Target, a DUF600 family protein from Luteimonas: MIPGQDTDLYQRIGEILASVMPARAQRISALATVGDDWSEVSFEFAGDDGKPAHFGFDQHPAQAAGDIGEALIELRKRMSADGSEPWSHCRFDMDRGGKFDLDFDYAPLDV

Starting binder, a 113-residue nanobody (VHH): DVQLQASGGGSVQAGGSLRLSCVASQNISRGVPMGWYRQVPGSQRERVALIVLSQAFYAGSVEGRFTISRDNAKNSIYLQMNNLKPEDSAVYYCRAQRGQDYWGQGTQVTVSS

Folding the sequences together gives this model.
């Protein structure tokens, strides 16, 4: 079995987000800053009122953040494999039905 | 340094189909996010479809009716729009993100009931 070469990363991120999505949330997002071999990932979710919320300090899913970060580092490499400018920030949104969406930002990394 | 040219708009009755094309001035790798946006007068542009690598993403309002595709040999993306509705009437723009945003000139789609 050969995945669609690129869909394995999108599906992996989506499955991780589904695993940490709060039961009452209607959407969850991973917000990431990504470099060549590092990442910083945080989460945002929204319930019925549409207001953004975050995990509390003691509920932060650190393993999921790390795993999504690894997938995003690889995604960034694949997207810039031809030498084109790599993105620096990414938002991965997912609704309760598992439909997901992406947005990229090419602003320079602050380092 | 990338120029995009969109075409394929026109007038069609509700339930009809149109196919939009966007041609880039240079080879655009599959890793460059490309998409279609639409705008009605007085509103902000909204994303309709995005394609990056092999994955396509759609606005909920067009899911199941529109299909974005990429033909790298022709430096082009397309938007196949089926079962068109009057609310799909807008100016459609293509976009490429290659270090910065590049936008095509719009092509008008008008759907009459």

The target site joined helical residues (T7, Y10, R78, M79), a strand from K99 to F104, and loops bearing D6, D82 and Y106. Numbering is sequential along each chain and follows no antibody scheme.

Initially, binder P33 and V52 rested against target M79 and F104, while binder F57 lay between target Y10 and the strand. Binder R30, R47 and E63 formed salt bridges with target D6, D101 and K99, respectively. All structures and binding changes were computed, not measured. Each step edited the template, the best design so far, and only edits that improved on it were carried forward.

## Step 1: S54D

The predicted affinity conferred by S54D, in CDR2, exceeded that of the starting design. Serine had hydrogen-bonded to target D6, whereas aspartate found no consistent partner. The contacts therefore did not explain the gain. D54 entered the template.

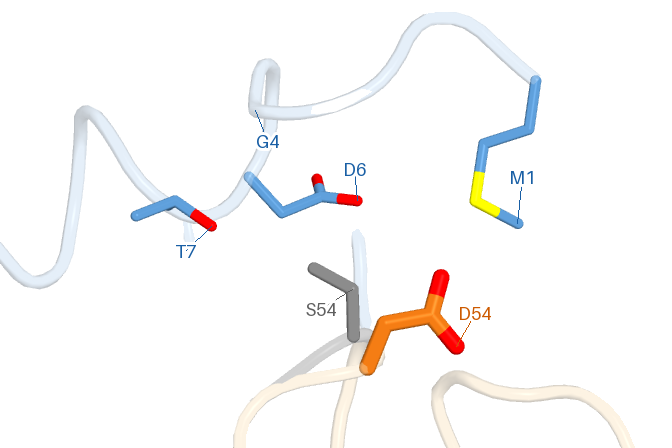
S54D near target M1, G4, D6 and T7, with the old side chain gray, the new one orange and target residues blue. Each close-up shows one of several predicted models, with close polar atoms joined by dashes; the text goes by what most predictions agree on, which may be fewer bonds.

## Step 2: Q97L

For Q97L, in CDR3, predicted binding moved sharply downward. Glutamine had hydrogen-bonded to the backbone of target F104 and leaned against Y106. The leucine side chain cannot make that bond, which may have mattered in this template, but the variant could not be placed reliably on the target.

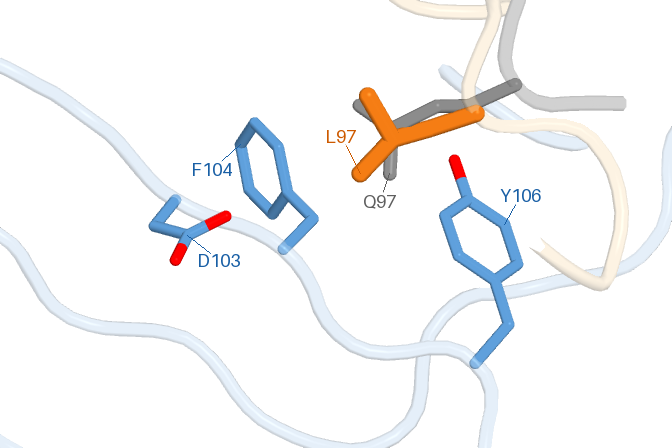
Q97L beside target D103, F104 and Y106.

## Step 3: P33L and F57L

With P33L in CDR1 and F57L in CDR2, binding was expected to weaken greatly. Proline had contacted target M79 and F104, and phenylalanine had spanned Y10, F100, D101 and L102. No dependable binding geometry emerged. Leucine preserved hydrophobicity at both positions, suggesting that ring shape mattered at one or both.

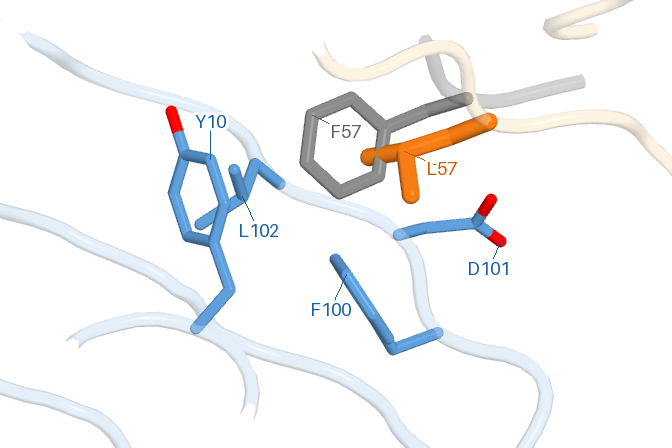
F57L among target Y10, F100, D101 and L102.

## Step 4: G31F and V32A

The modelled affinity conferred by G31F and V32A trailed the template's by a wide margin. Both original CDR1 residues had only grazed target M79, and the variant's placement was uncertain. Replacing flexible glycine or trimming valine might have altered the loop's conformation.

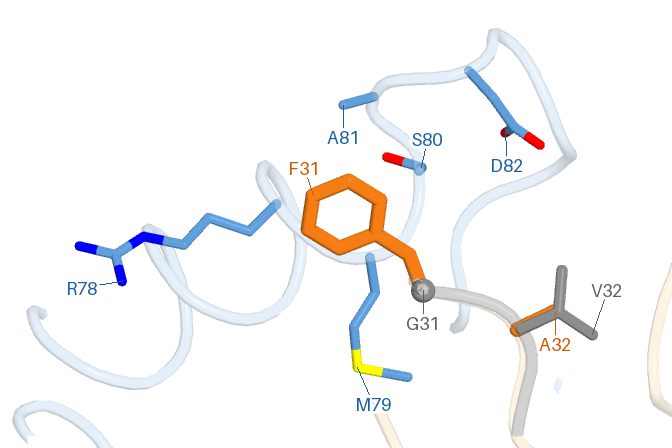
G31F and V32A overlaid on the earlier pose, near target R78, M79 and D82.

## Step 5: R30W and Q97V

R30W in CDR1 and Q97V in CDR3 sent computed binding steeply downward. The edits removed the charge that paired with target D6 and the amide that bonded to the F104 backbone. Without a credible complex, neither the new contacts nor each edit's share of the loss could be established.

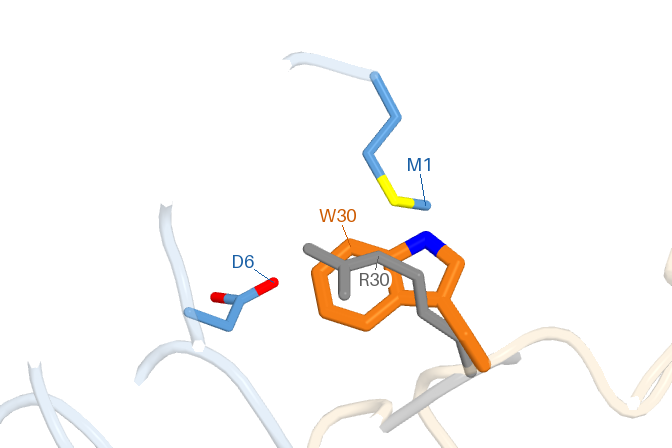
R30W overlaid on the earlier pose, near target M1 and D6.

## Step 6: D54M and Q97F

When D54M and Q97F were applied, binding was predicted to weaken severely. Binder D54 had no persistent contact to lose, whereas Q97 had engaged target F104 and Y106. The variant's orientation remained unresolved. Every replacement of Q97 so far had fared poorly, although only Q97L had been tested alone.

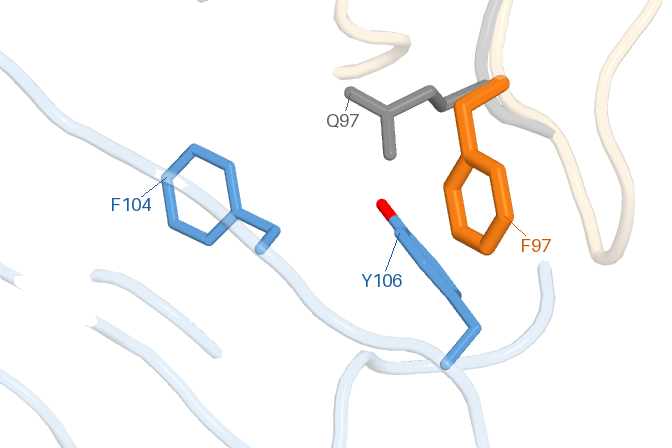
Q97F overlaid on the earlier pose, beside target F104 and Y106.

## Step 7: Q55F

The predicted affinity conferred by Q55F, in CDR2, roughly equalled the template's. Glutamine had rested on target Y10; phenylalanine kept that contact and also reached T7. An aromatic ring suited this helical surface chemically but brought no clear benefit here, so the template retained Q55.

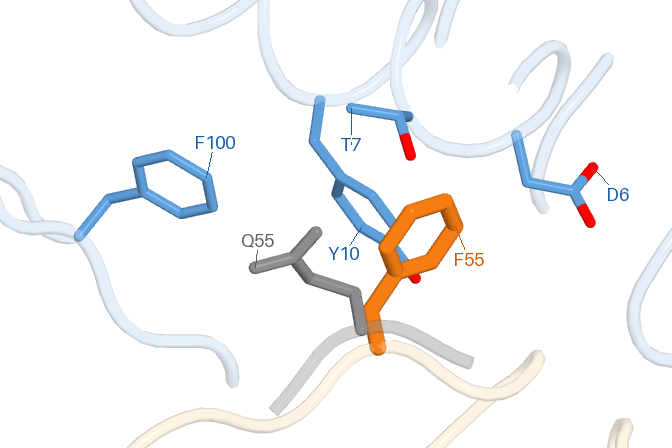
Q55F beside target D6, T7, Y10 and F100.

## Step 8: Q55F and Q97L

For Q55F together with Q97L, the direction of predicted binding was upward. F55 again covered target T7 and Y10, while L97 traded glutamine's hydrogen bond for packing along F104, D105 and Y106. Binder R95 gained a salt bridge to target D105, and binder G99 a backbone hydrogen bond to E85. Binder L50 switched from target L102 to F104, and binder V52 and F57 lost their contacts with Y10.

Alone, Q55F had been neutral and Q97L strongly unfavorable, so the gain required the pair. F55 possibly steadied an arrangement in which leucine could pack productively. Both edits joined the template.

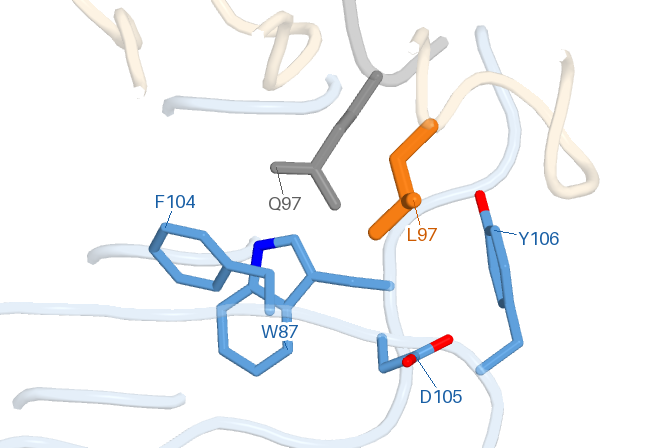
Q97L among target W87, F104, D105 and Y106.

## Step 9: V32D and L53I

With V32D in CDR1 and L53I in CDR2, binding was expected to become much weaker. Valine had lightly brushed target M79 and S84, and leucine had lain against D6 and M79. The variant could not be positioned with confidence. Added negative charge near an acidic surface, or isoleucine's different branching, could have been responsible.

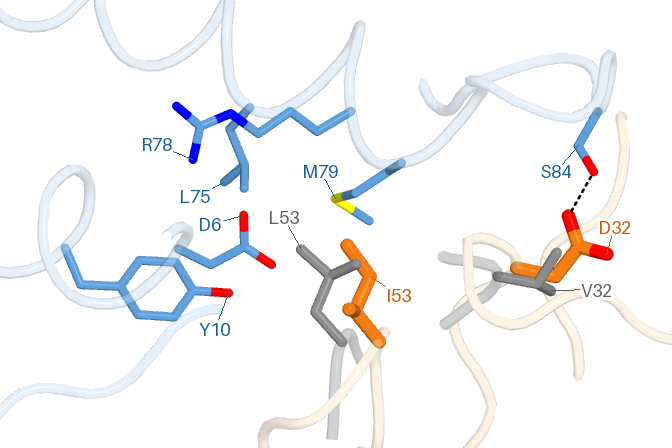
L53I and V32D near target D6, R78, M79 and S84.

## Step 10: R30L and L97Q

The computed affinity conferred by R30L and L97Q fell far below the template's. Arginine had paired with target D6, and leucine had covered F104 through Y106; their replacements' contacts were indeterminate. Since Q97 had been tolerated alongside F55 in step 7, R30L probably contributed to the uncertain placement.

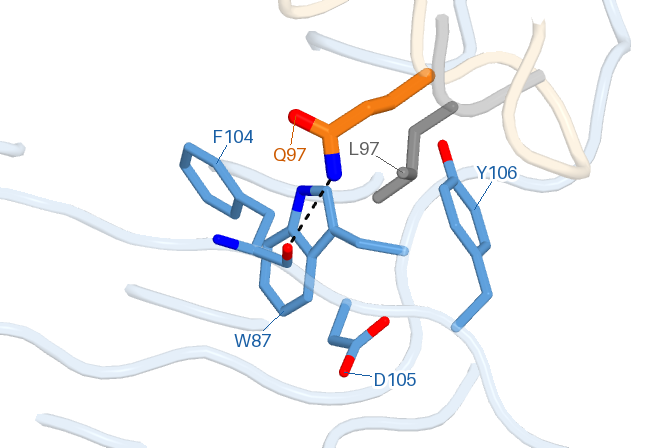
L97Q among target W87, F104, D105 and Y106.

## Step 11: F57Y

F57Y drove predicted binding sharply downward. Phenylalanine had sat against target F100, D101 and L102, and the tyrosine variant yielded no trustworthy complex. The only addition was a hydroxyl, suggesting that this spot on the strand lacked room or a hydrogen-bond partner for it.

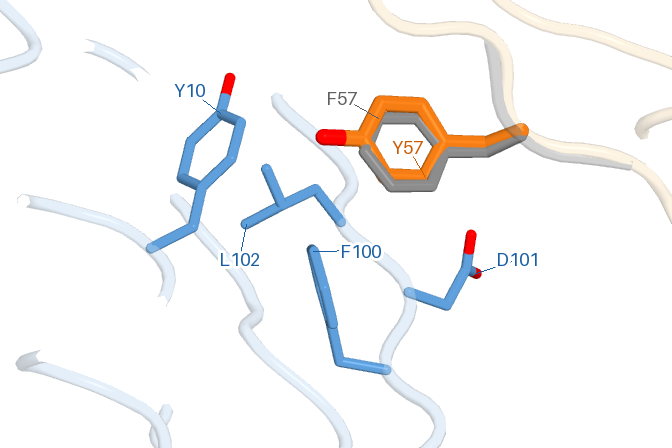
F57Y overlaid on the earlier pose, among target Y10, F100, D101 and L102.

## Step 12: L50Y and Q100N

When L50Y in CDR2 and Q100N in CDR3 were applied, modelled binding weakened greatly. Leucine had pressed against target F104, whereas tyrosine only skimmed L102 and F104. Asparagine lost glutamine's faint contact with target Y106. CDR3 also lost its links to target D105 and E85, suggesting that the disturbance spread beyond the edited residues.

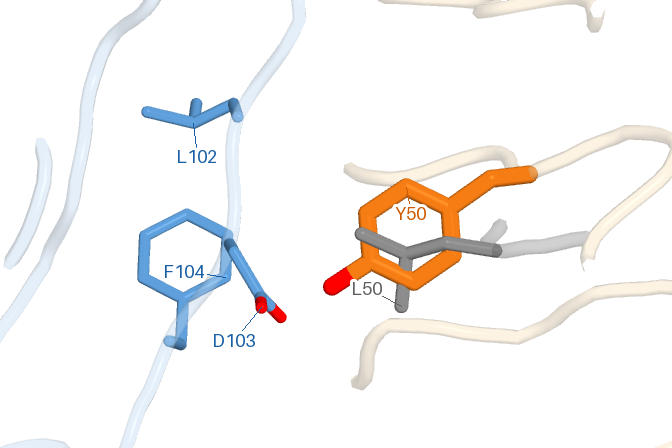
L50Y beside target L102, D103 and F104.

## Step 13: L53Y

The predicted affinity conferred by L53Y trailed the template's. Leucine had contacted target D6 and M79; tyrosine met Q5 and D6 instead. Binder S29 lost its hydrogen bond to target D82, R30 its salt bridge to D6, and L97 its contact with D105. Binder R47 also approached the like-charged target R91. Despite new CDR3 contacts with target Y106, the larger ring apparently fitted less well.

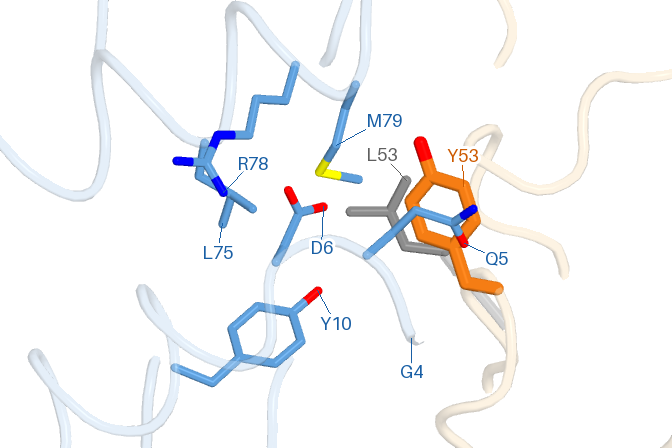
L53Y near target Q5, D6, R78 and M79.

## Step 14: F55Q and R98K

For F55Q with R98K, computed binding went steeply downward. Phenylalanine had covered target T7 and Y10, while the CDR3 arginine had only marginally contacted S84, E85 and Y106. No reliable arrangement was found. The variant recreated the unfavorable Q55 and L97 pairing of step 2, although R98K may also have contributed.

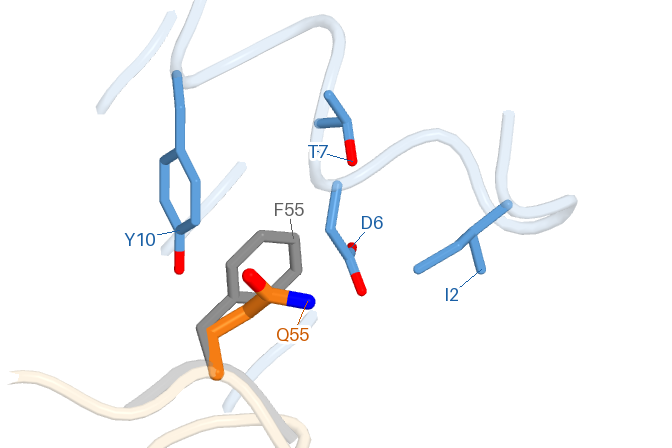
F55Q overlaid on the earlier pose, near target D6, T7 and Y10.

## Step 15: F55I and F57H

With F55I and F57H, binding was predicted to weaken substantially. Isoleucine still reached target T7 and Y10 and added D6, while histidine kept F100 and L102 but lost D101. Most contacts survived, so the large drop may have reflected poorer packing once one or both phenyl rings were gone.

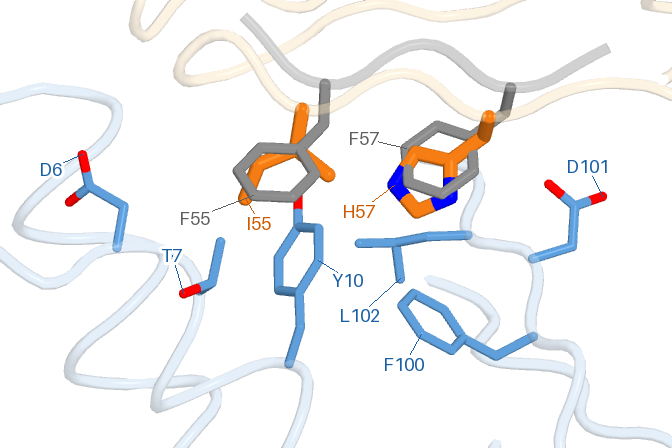
F57H and F55I among target T7, Y10, F100 and L102.

## Step 16: G31R and P33L

The modelled affinity conferred by G31R and P33L lagged far behind the template's. Glycine had just reached target M79, and proline had nestled against M79 and F104. The new contacts could not be defined. P33L had now appeared in two heavy losses, consistent with a role for proline's rigidity, but it was never isolated.

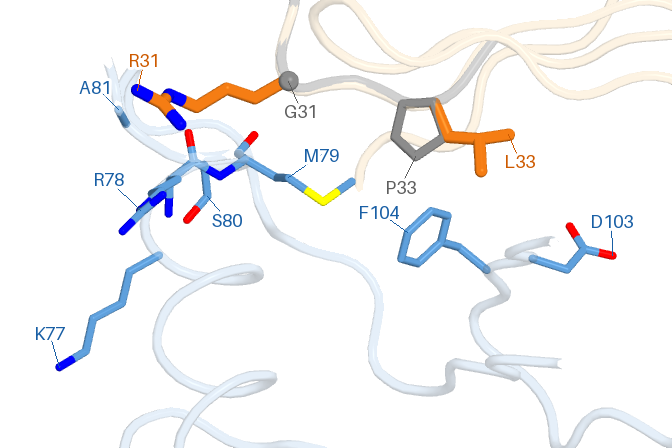
P33L and G31R near target R78, M79 and F104.

## Step 17: L50T and G99L

L50T in CDR2 and G99L in CDR3 turned predicted binding sharply downward. Leucine had contacted target F104, and the glycine backbone had hydrogen-bonded to E85 and Y106. The resulting complex was too uncertain to interpret. Threonine offered less nonpolar surface, and a side chain at position 99 may have strained the loop.

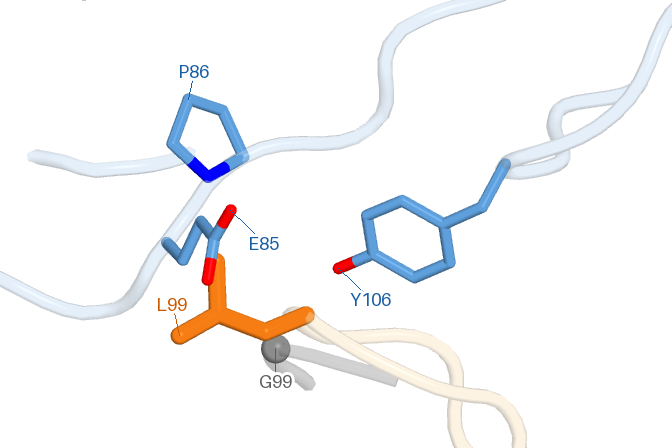
G99L overlaid on the earlier pose, beside target E85, P86 and Y106.

## Step 18: L50R and R95P

When L50R and R95P were applied, binding was expected to weaken greatly. R50 exchanged packing against target F104 for a salt bridge to D103 and a hydrogen bond to the L102 backbone, which binder R47 no longer bonded. In CDR3, P95 forfeited the salt bridge to target D105, and L97 left F104 and D105. The new polar contacts apparently could not offset these losses.

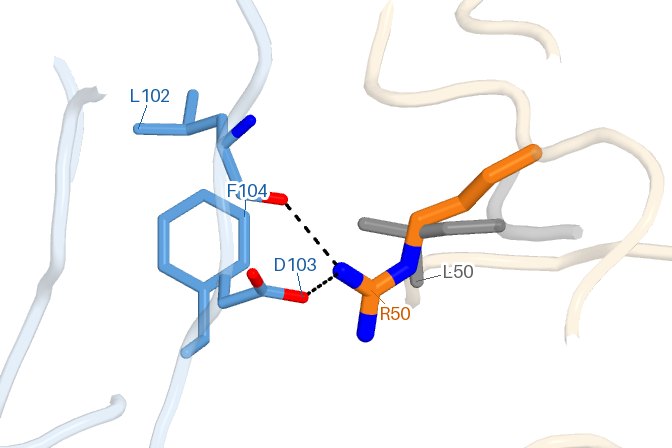
L50R beside target L102, D103 and F104.

## Step 19: R30Y and R98P

The predicted affinity conferred by R30Y and R98P surpassed the template's. Position 30 lost its salt bridge to target D6, and the backbones of binder Y30 and G31 bonded to D82 in place of S29. P98 settled against target Y106, which arginine had only grazed.

The binder shifted, bringing D54 into a backbone hydrogen bond with target D6 and F57 back onto Y10, while L50 left F104. Proline may have stiffened CDR3 favorably, but neither edit could be credited alone. Both were retained.

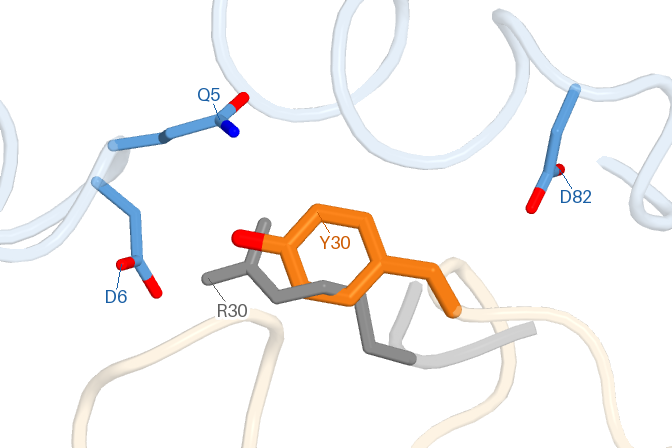
R30Y near target Q5, D6 and D82.

## Final design and target preferences

The best design overall: DVQLQASGGGSVQAGGSLRLSCVASQNISYGVPMGWYRQVPGSQRERVALIVLDFAFYAGSVEGRFTISRDNAKNSIYLQMNNLKPEDSAVYYCRALPGQDYWGQGTQVTVSS

It carried R30Y, S54D, Q55F, Q97L and R98P. Its interface was modelled with confidence, and its predicted binding was far better than at the start.

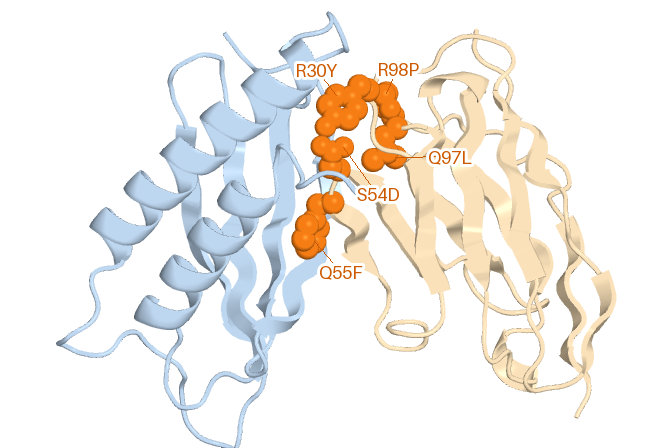
The final complex, with the target pale blue, the binder pale orange and side chains changed from the start as orange spheres.

The predictions favored a closely fitted hydrophobic center: binder P33 and V52 against target M79 and F104, leucine at 53 beside M79, and phenylalanines at 55 and 57 over Y10 and F100. In CDR3, they favored nonpolar L97 and P98 against target Y106, with L97 beneficial only alongside F55.

Polar contacts surrounded this center. Framework R47 paired with target D101 and D103, and binder E63 and the Y58 backbone engaged K99, although no edit tested these residues. The CDR1 backbone held target D82, and binder D54 met the loop from G4 to D6 despite the nearby like charge.

The predictions disfavored tyrosine at binder positions 53 and 57. Replacing G31, V32, P33, L50, R95 or G99 also accompanied large losses, though always in paired edits. Overall, they favored preserving side-chain fit and loop shape over adding bulk or charge at the center.